Nanobody variants against the Lactococcus ribonuclease P protein component

The target was the ribonuclease P protein component from Lactococcus: MALKKALRIKKKRDFDNIFSARKSTANKKFIVYEIPSQTTHFRAAVSVSKKIGNAVVRNRIKRLVRHALVPLSSELSQTDFVIICRQGVETLSFEEVQKNLAHVLKVSKIYKKV

The starting nanobody, numbered sequentially along its chain, was: QWQLVESGGGLVQAGGSLRLSCTASGFTVSKVMMGWYRQTAGNEREWVAFIVLEGHTFVADSVEGRFTISRDNAKNTVYLQMNSLKPEDTAVYYCAADDLRPGQRSERQYWGQGTPVTVSS

Predicted starting complex, target first:
């Protein structure tokens, strides 16, 4: 159920490049920054502010969001994006995470079929 | 009309500190995403720090532990506290505002005029 390592953004330069492009979309639970990917697929990272919770809470949120991305994988465009979790995300069930994540990705037009 | 005015830049020795200020007019800083970018000659602006509407902060890896972004809602002002400055921090620093209304892509992005920072060795 884990997001494949090849689909994860790990290099610090990649984060800086994505944020420097300044292409963003938000809903009540997530902010997404994105840039066209240099790969043939999407790549994603999940960021959780230290103000949301301790390391245990933040790691749980990261796992939930990564798991929610897995069923969407085939529908996402060739985009590098960072998902920033907003305050309140820590109270969501997995189903609520999936719904809110799908919504923000649709608004950002990261989905292929639009 | 939305305006952003930066101040607080200047010349400082390596290891020193500066605090940059960005005062907004025409909008409320707590209702948008505020950030700092910097630009060296011949390069594109690079992200330094964000503060989101709820007050959560993010900083670039190159300045983590040294720079802190904060917000004073009463003064409608955002700050960048820069500690342990290095010569590679030399740049023009720009305040930025992103209109991140829920349910839509950001279509409105604003910049200040910039405030120069020089860090000498």
């Amino acid at each position: 159920m884990a997001l494949k390592k090849a689909l994860r953004i790990k290099k610090k330069r990649d984060f800086d490049n994505i944020f420097s492009a300044r292409k963003s979309t938000a809903n009540k639970k997530f902010i997404v920054y994105e840039i066209p990917s240099q790969t043939t697929h999407f790549r994603a990272a999940v960021s959780v502010s230290k103000k949301i919770g301790n390391a245990v809470v933040r790691n749980r949120i990261k796992r939930l969001v990564r798991h929610a991305l897995v069923p969407l994988s085939s529908e996402l465009s060739q985009t590098d994006f960072v998902i920033i979790c907003r305050q309140g995300v820590e109270t969501l069930s997995f189903e609520e995470v999936q719904k809110n994540l799908a919504h923000v990705l649709k608004v950002s037009k990261i989905y292929k079929k639009v | 009309q939305w305006q952003l005015v930066e101040s607080g830049g200047g010349l400082v020795q390596a290891g020193g500190s500066l605090r940059l200020s960005c005062t907004a007019s025409g909008f409320t800083v707590s209702k948008v995403m505020m950030g700092w970018y910097r630009q060296t000659a011949g390069n594109e602006r690079e992200w330094v720090a964000f503060i989101v509407l709820e007050g959560h902060t993010f900083v670039a890896d190159s300045v983590e532990g040294r720079f802190t972004i904060s917000r004073d809602n009463a003064k409608n002002t955002v700050y960048l506290q820069m500690n342990s400055l290095k010569p590679e921090d030399t740049a023009v620093y720009y305040c930025a505002a992103d209109d991140l209304r829920p349910g839509q892509r950001s279509e409105r992005q604003y910049w200040g005029q910039g405030t120069p920072v020089t860090v000498s060795s």

All structures and binding effects described here were computed, and none was measured experimentally.

Trial 1. Q109T shortened a CDR3 glutamine that lay against target R22 and hydrogen-bonded to its backbone. Relative to the starting parent sequence, the predicted interaction was weaker. No reliable pose emerged, but threonine was perhaps too short to make that bond.

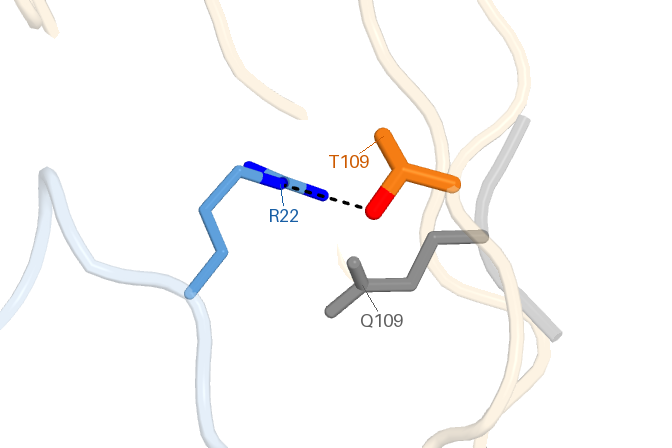
Q109T is shown beside target R22, with the old side chain gray, the new one orange and the target blue. Each close-up shows one of several predicted models, with close polar atoms joined by dashes; the description keeps to bonds found in a majority of the models.

Trial 2. V52L enlarged a CDR2 valine touching target I31, while A97D replaced a CDR3 alanine whose backbone bonded to target R22. The resulting binder was predicted to grip far less firmly. It could not be placed confidently, and either added bulk or added charge might have been responsible.

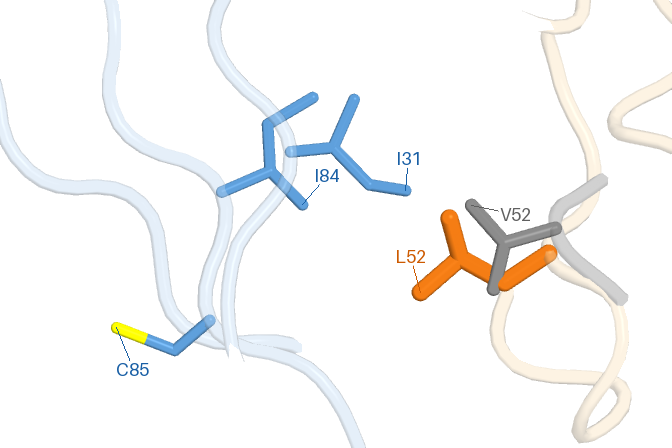
V52L is overlaid on the parent pose near target I31, I84 and C85.

Trial 3. D98Y replaced a CDR3 aspartate that formed a salt bridge with target R22 and a hydrogen bond with target Y33. With tyrosine, the binder was expected to bind far less avidly. Its pose was uncertain, but a bulky, neutral ring could not preserve the charge pairing.

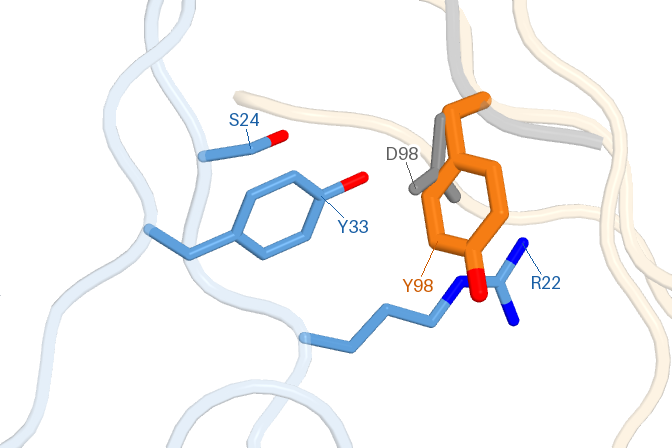
D98Y is overlaid on the parent pose near target R22, S24 and Y33.

Trial 4. L53A trimmed a CDR2 leucine that grazed target R86, and Q109M replaced the glutamine against target R22. The computed comparison with the parent sequence came out worse, without a dependable pose. Methionine's inability to donate a hydrogen bond may have mattered, although neither substitution was tested alone.

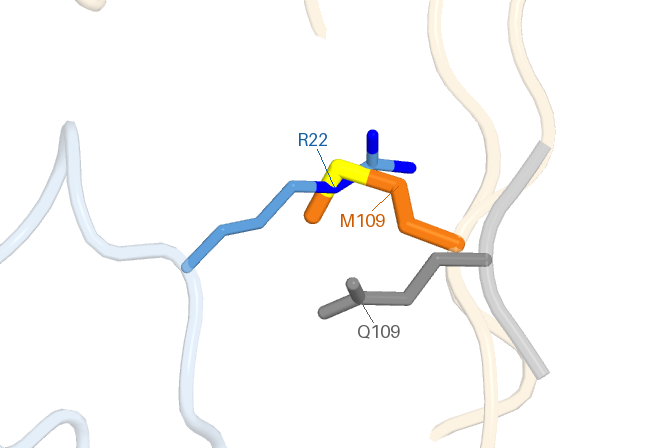
Q109M is overlaid on the parent pose beside target R22.

Trial 5. Q104L changed a CDR3 glutamine that only brushed target T25, A26 and V107. It made the modelled interaction weaker. No clear pose emerged, and such light contacts did not explain the loss.

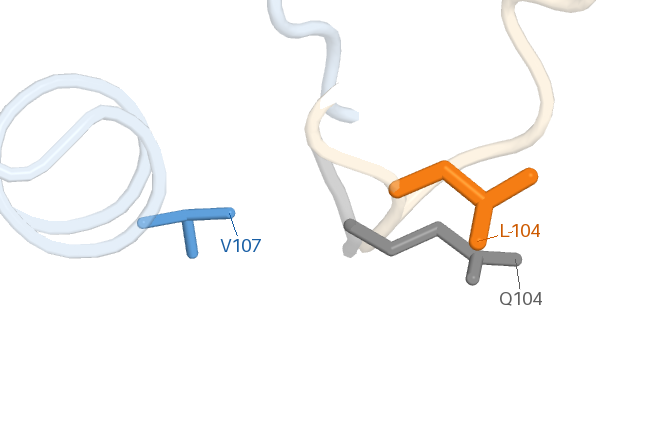
Q104L is shown near target V107.

Trial 6. G55A altered a CDR2 glycine whose backbone bonded to target K51, and D98N neutralized the partner of target R22 and Y33. Together they yielded a looser predicted grip. The geometry was unresolved, with the missing charge one plausible cause.

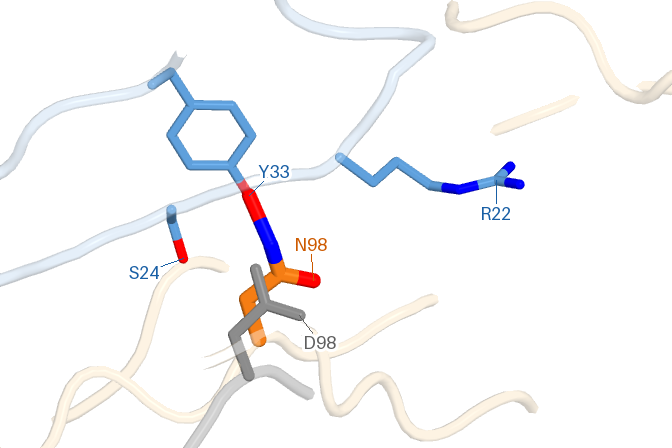
D98N is shown with target R22, S24 and Y33.

Trial 7. G98 took the place of the aspartate in D98G, removing the side chain that linked target R22 and Y33. The binder was expected to bind much less avidly and had no convincing placement. Since both glycine and tyrosine fared badly, the aspartate's chemistry probably mattered beyond its size.

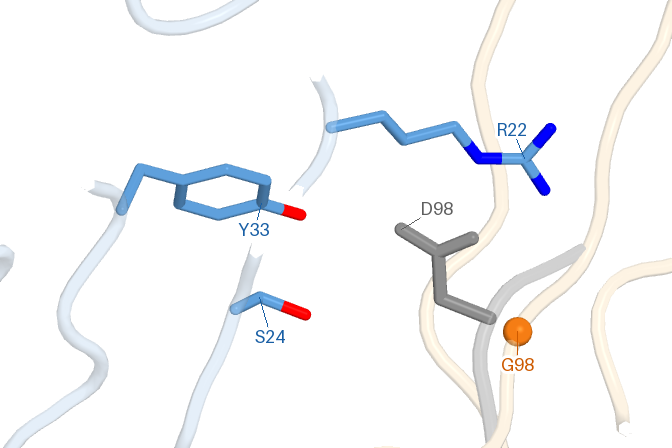
D98G is overlaid on the parent pose near target R22, S24 and Y33.

Trial 8. D98N alone changed the acid facing target R22 and Y33 into an amide. Against the parent sequence, the prediction was worse, again with an uncertain pose. The loss was milder than with glycine or tyrosine, suggesting that similar shape and hydrogen bonding partly made up for the missing charge.

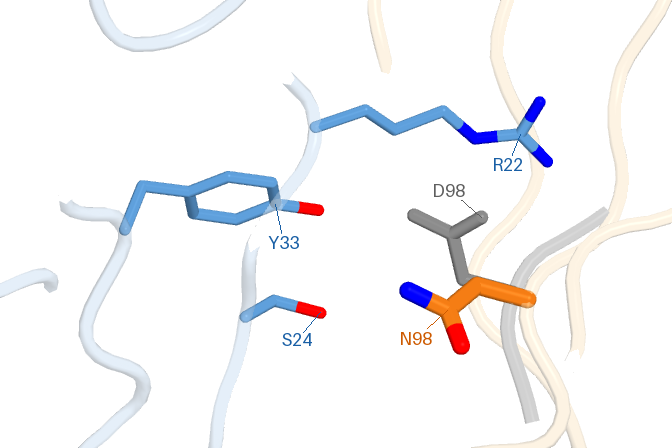
D98N is overlaid on the parent pose near target R22, S24 and Y33.

Trial 9. E54D shortened a CDR2 glutamate that paired with target R86 and touched Q87, while P102E replaced a CDR3 proline against target N27. The predicted interaction was about as strong as before, so neither was kept. Binder D54 lost the salt bridge but bonded through its backbone to target K51, and binder E102 touched target N27 and K28, bonding to the latter's backbone. Gains and losses may have cancelled.

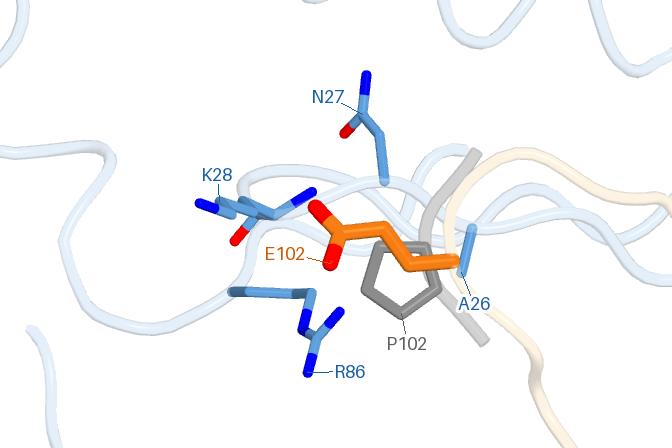
P102E is shown with target A26, N27, K28 and R86.

Trial 10. Q109E put an acid in place of the amide bonded to the backbone of target R22. The modelled grip was far less firm, and no trustworthy pose emerged. An acid might seem suited to a neighbouring arginine, but glutamate, like methionine, lacks the side-chain donor that this bond probably required.

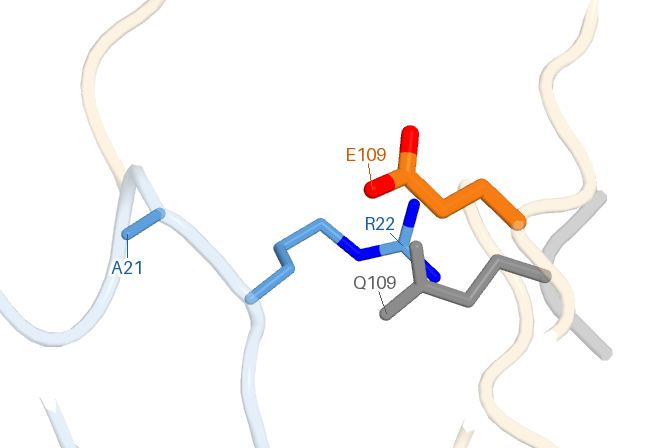
Q109E is shown beside target A21 and R22.

Trial 11. D98M replaced the partner of target R22 and Y33, and G103H replaced a CDR3 glycine bonded backbone to backbone with target A26. Far less avid binding was predicted, with no settled pose. Losing the aspartate could have sufficed, so the histidine's effect remained unknown.

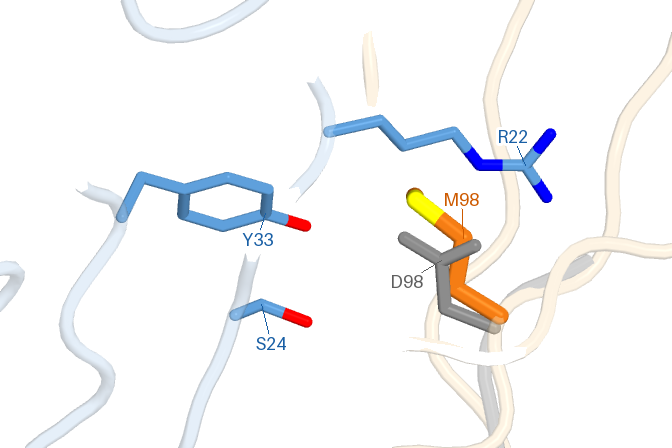
D98M is overlaid on the parent pose near target R22, S24 and Y33.

Trial 12. F58K replaced a CDR2 ring resting on target S47, S49 and I84. The prediction was roughly equivalent, and the parent sequence stayed. The lysine lay against target F19, while binder F50 traded target Y33 for I84, a rearrangement that may have compensated.

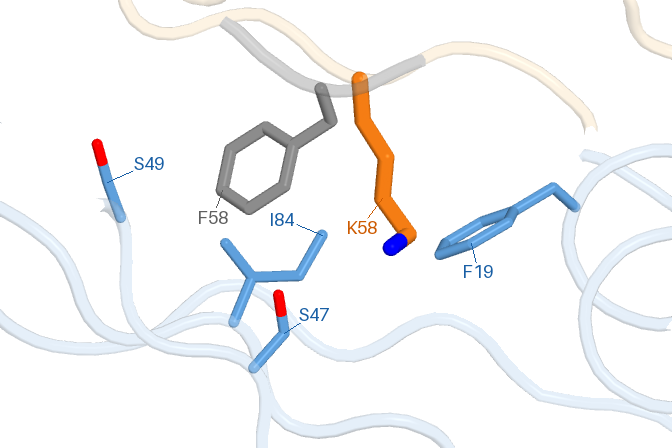
F58K is shown with target F19, S47, S49 and I84.

Trial 13. H56L changed a CDR2 histidine touching target S49, K51, I52 and Q87. It strengthened the predicted interaction and entered the parent sequence. Leucine exchanged the target K51 contact for R86, and the backbone of binder T57 gained a bond to target S49. A nonpolar side chain plausibly suited target I52 and the carbon chains around it.

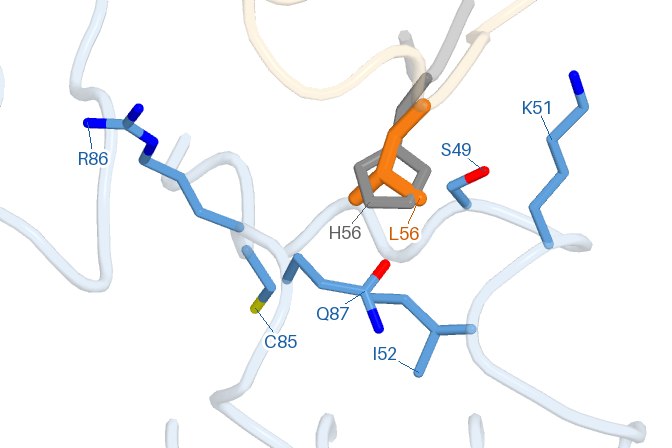
H56L is shown with target S49, K51, I52, R86 and Q87.

Trial 14. D98F put a nonpolar ring where aspartate bonded to target R22 and Y33. Compared with the new parent sequence, this binder was predicted to hold far less firmly. Its placement was unreliable, but phenylalanine could supply neither polar interaction.

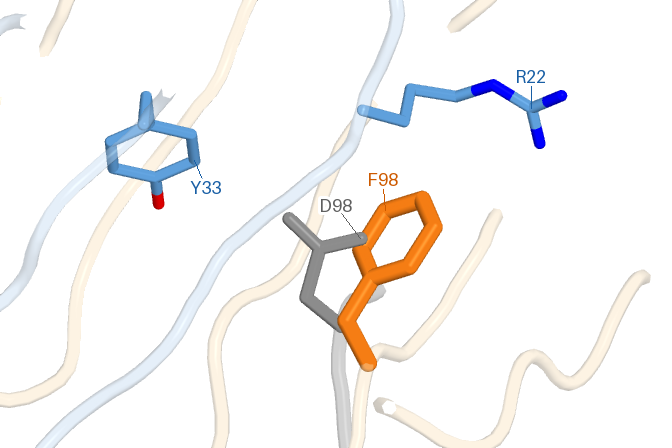
D98F is shown with target R22 and Y33.

Trial 15. R101I replaced a CDR3 arginine that scarcely reached target A26. The binder was expected to bind more avidly, and the substitution was carried forward. Isoleucine made equally little contact, while binder E64 gained a contact with target K50 and binder Y37 lost one with target R22. These changes did not clearly explain the gain.

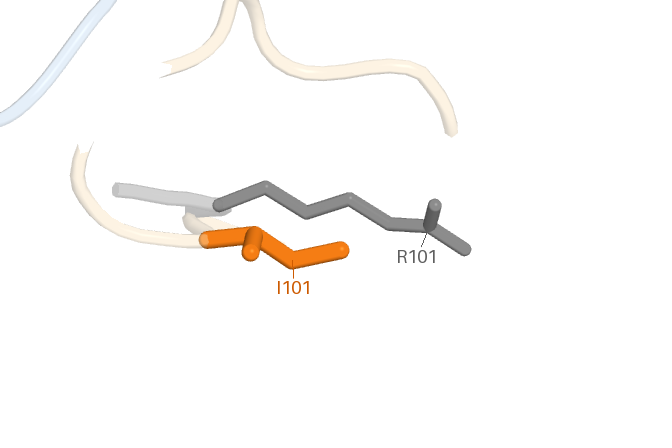
R101I is shown with no target residue close enough to draw.

Trial 16. R105G removed a CDR3 side chain that formed a salt bridge with target E34 and bonded to the backbone of target S108, although it sat near the like-charged target K23. The computed result was far worse than the parent sequence. The binder adopted a different pose, with the glycine backbone bonded to target S20, suggesting that arginine had helped fix its orientation.

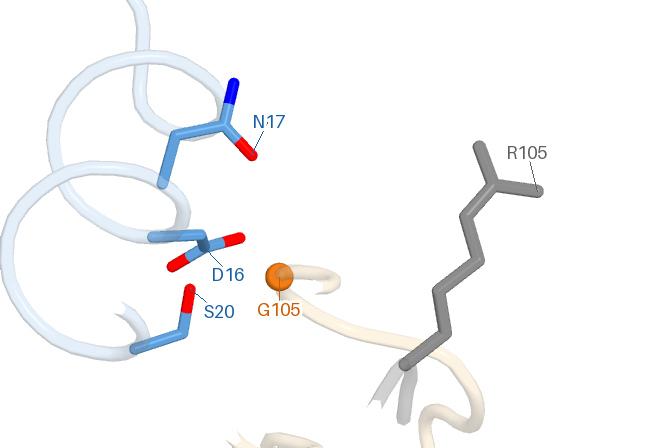
R105G is shown near target D16, N17 and S20, with the parent overlaid on the variant's pose.

Trial 17. L56T replaced the CDR2 leucine nestled against target S49, I52, R86 and Q87. The predicted interaction became weaker. Threonine only skimmed target S49, K51 and Q87, and was probably too small and polar to fill the site.

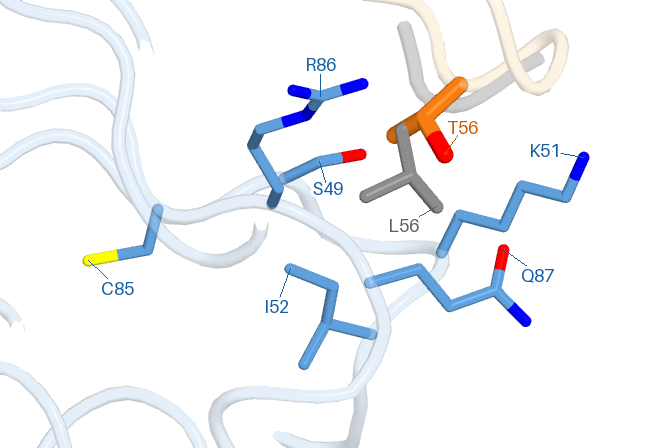
L56T is shown with target S49, K51, I52, R86 and Q87.

Trial 18. V52F and L53P changed neighbouring CDR2 residues, the first resting on target I31 and the second just reaching target R86. They yielded a far firmer predicted grip, and both joined the parent sequence. In a shifted pose, binder F52 touched target I31, Y33 and I84, while binder M33 lost the first two. Binder P53 made no lasting contact. The ring may have filled this hydrophobic patch while proline shaped the loop, but their contributions were not separated.

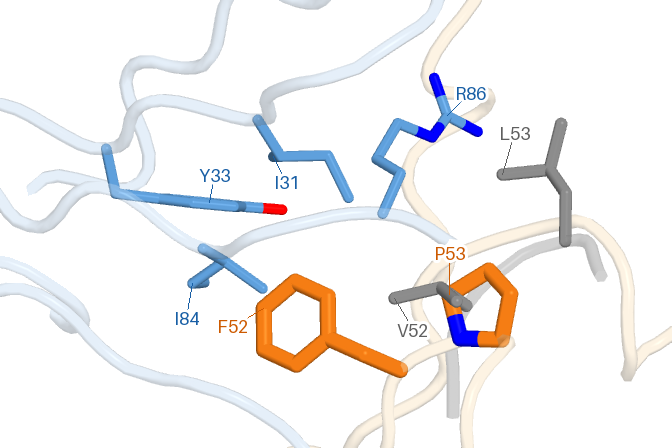
V52F and L53P are shown with target I31, Y33, I84 and R86.

Trial 19. D98S placed a small hydroxyl side chain where aspartate still engaged target R22 and Y33. Much less avid binding was expected. Serine made no persistent contact, and the backbone bond from binder A97 to target R22 also disappeared, suggesting that aspartate had steadied the surrounding loop.

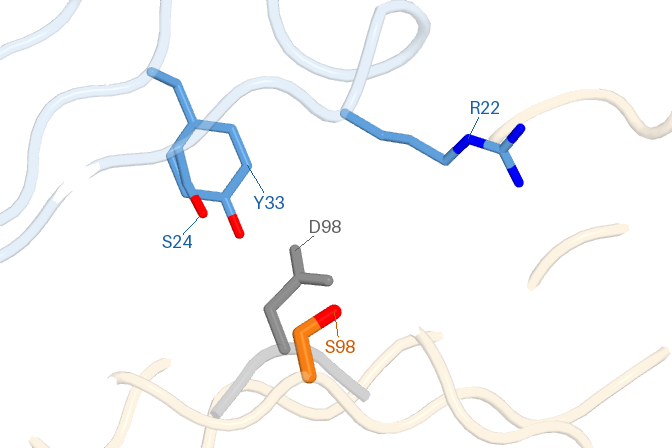
D98S is shown with target R22, S24 and Y33.

The best design carried V52F, L53P, H56L and R101I, and was predicted to bind far better than the start, with a confidently modelled interface: QWQLVESGGGLVQAGGSLRLSCTASGFTVSKVMMGWYRQTAGNEREWVAFIFPEGLTFVADSVEGRFTISRDNAKNTVYLQMNSLKPEDTAVYYCAADDLIPGQRSERQYWGQGTPVTVSS

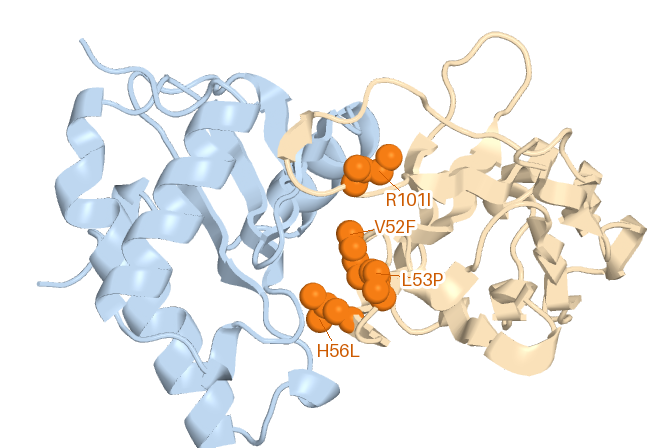
The final complex is shown with the target pale blue, the binder pale orange and the substituted side chains as orange spheres.

In the binder's CDR3, the predictions favored precise polar partners: aspartate at 98 for target R22 and Y33, arginine at 105 for target E34, and glutamine at 109 beside target R22. They also preferred glutamine at 104 and isoleucine at 101, for less clear reasons. In the final model, the backbones of binder G103, Q104 and S106 bonded to the target strand bearing S24 and A26.

In CDR2, the predictions favored hydrophobic bulk: leucine at 56, which finished against target S47, S49 and I84, and phenylalanine at 52, accompanied by proline at 53, over target I31, Y33 and I84. Binder W47, F50 and F58 covered target F19. Position 58 had tolerated lysine in the starting design, as positions 54 and 102 had tolerated their paired substitutions.

The changes to avoid, by these predictions, were replacing binder D98, even with asparagine, stripping the side chain from R105, exchanging the amide of Q104 or Q109, and shrinking L56 to threonine.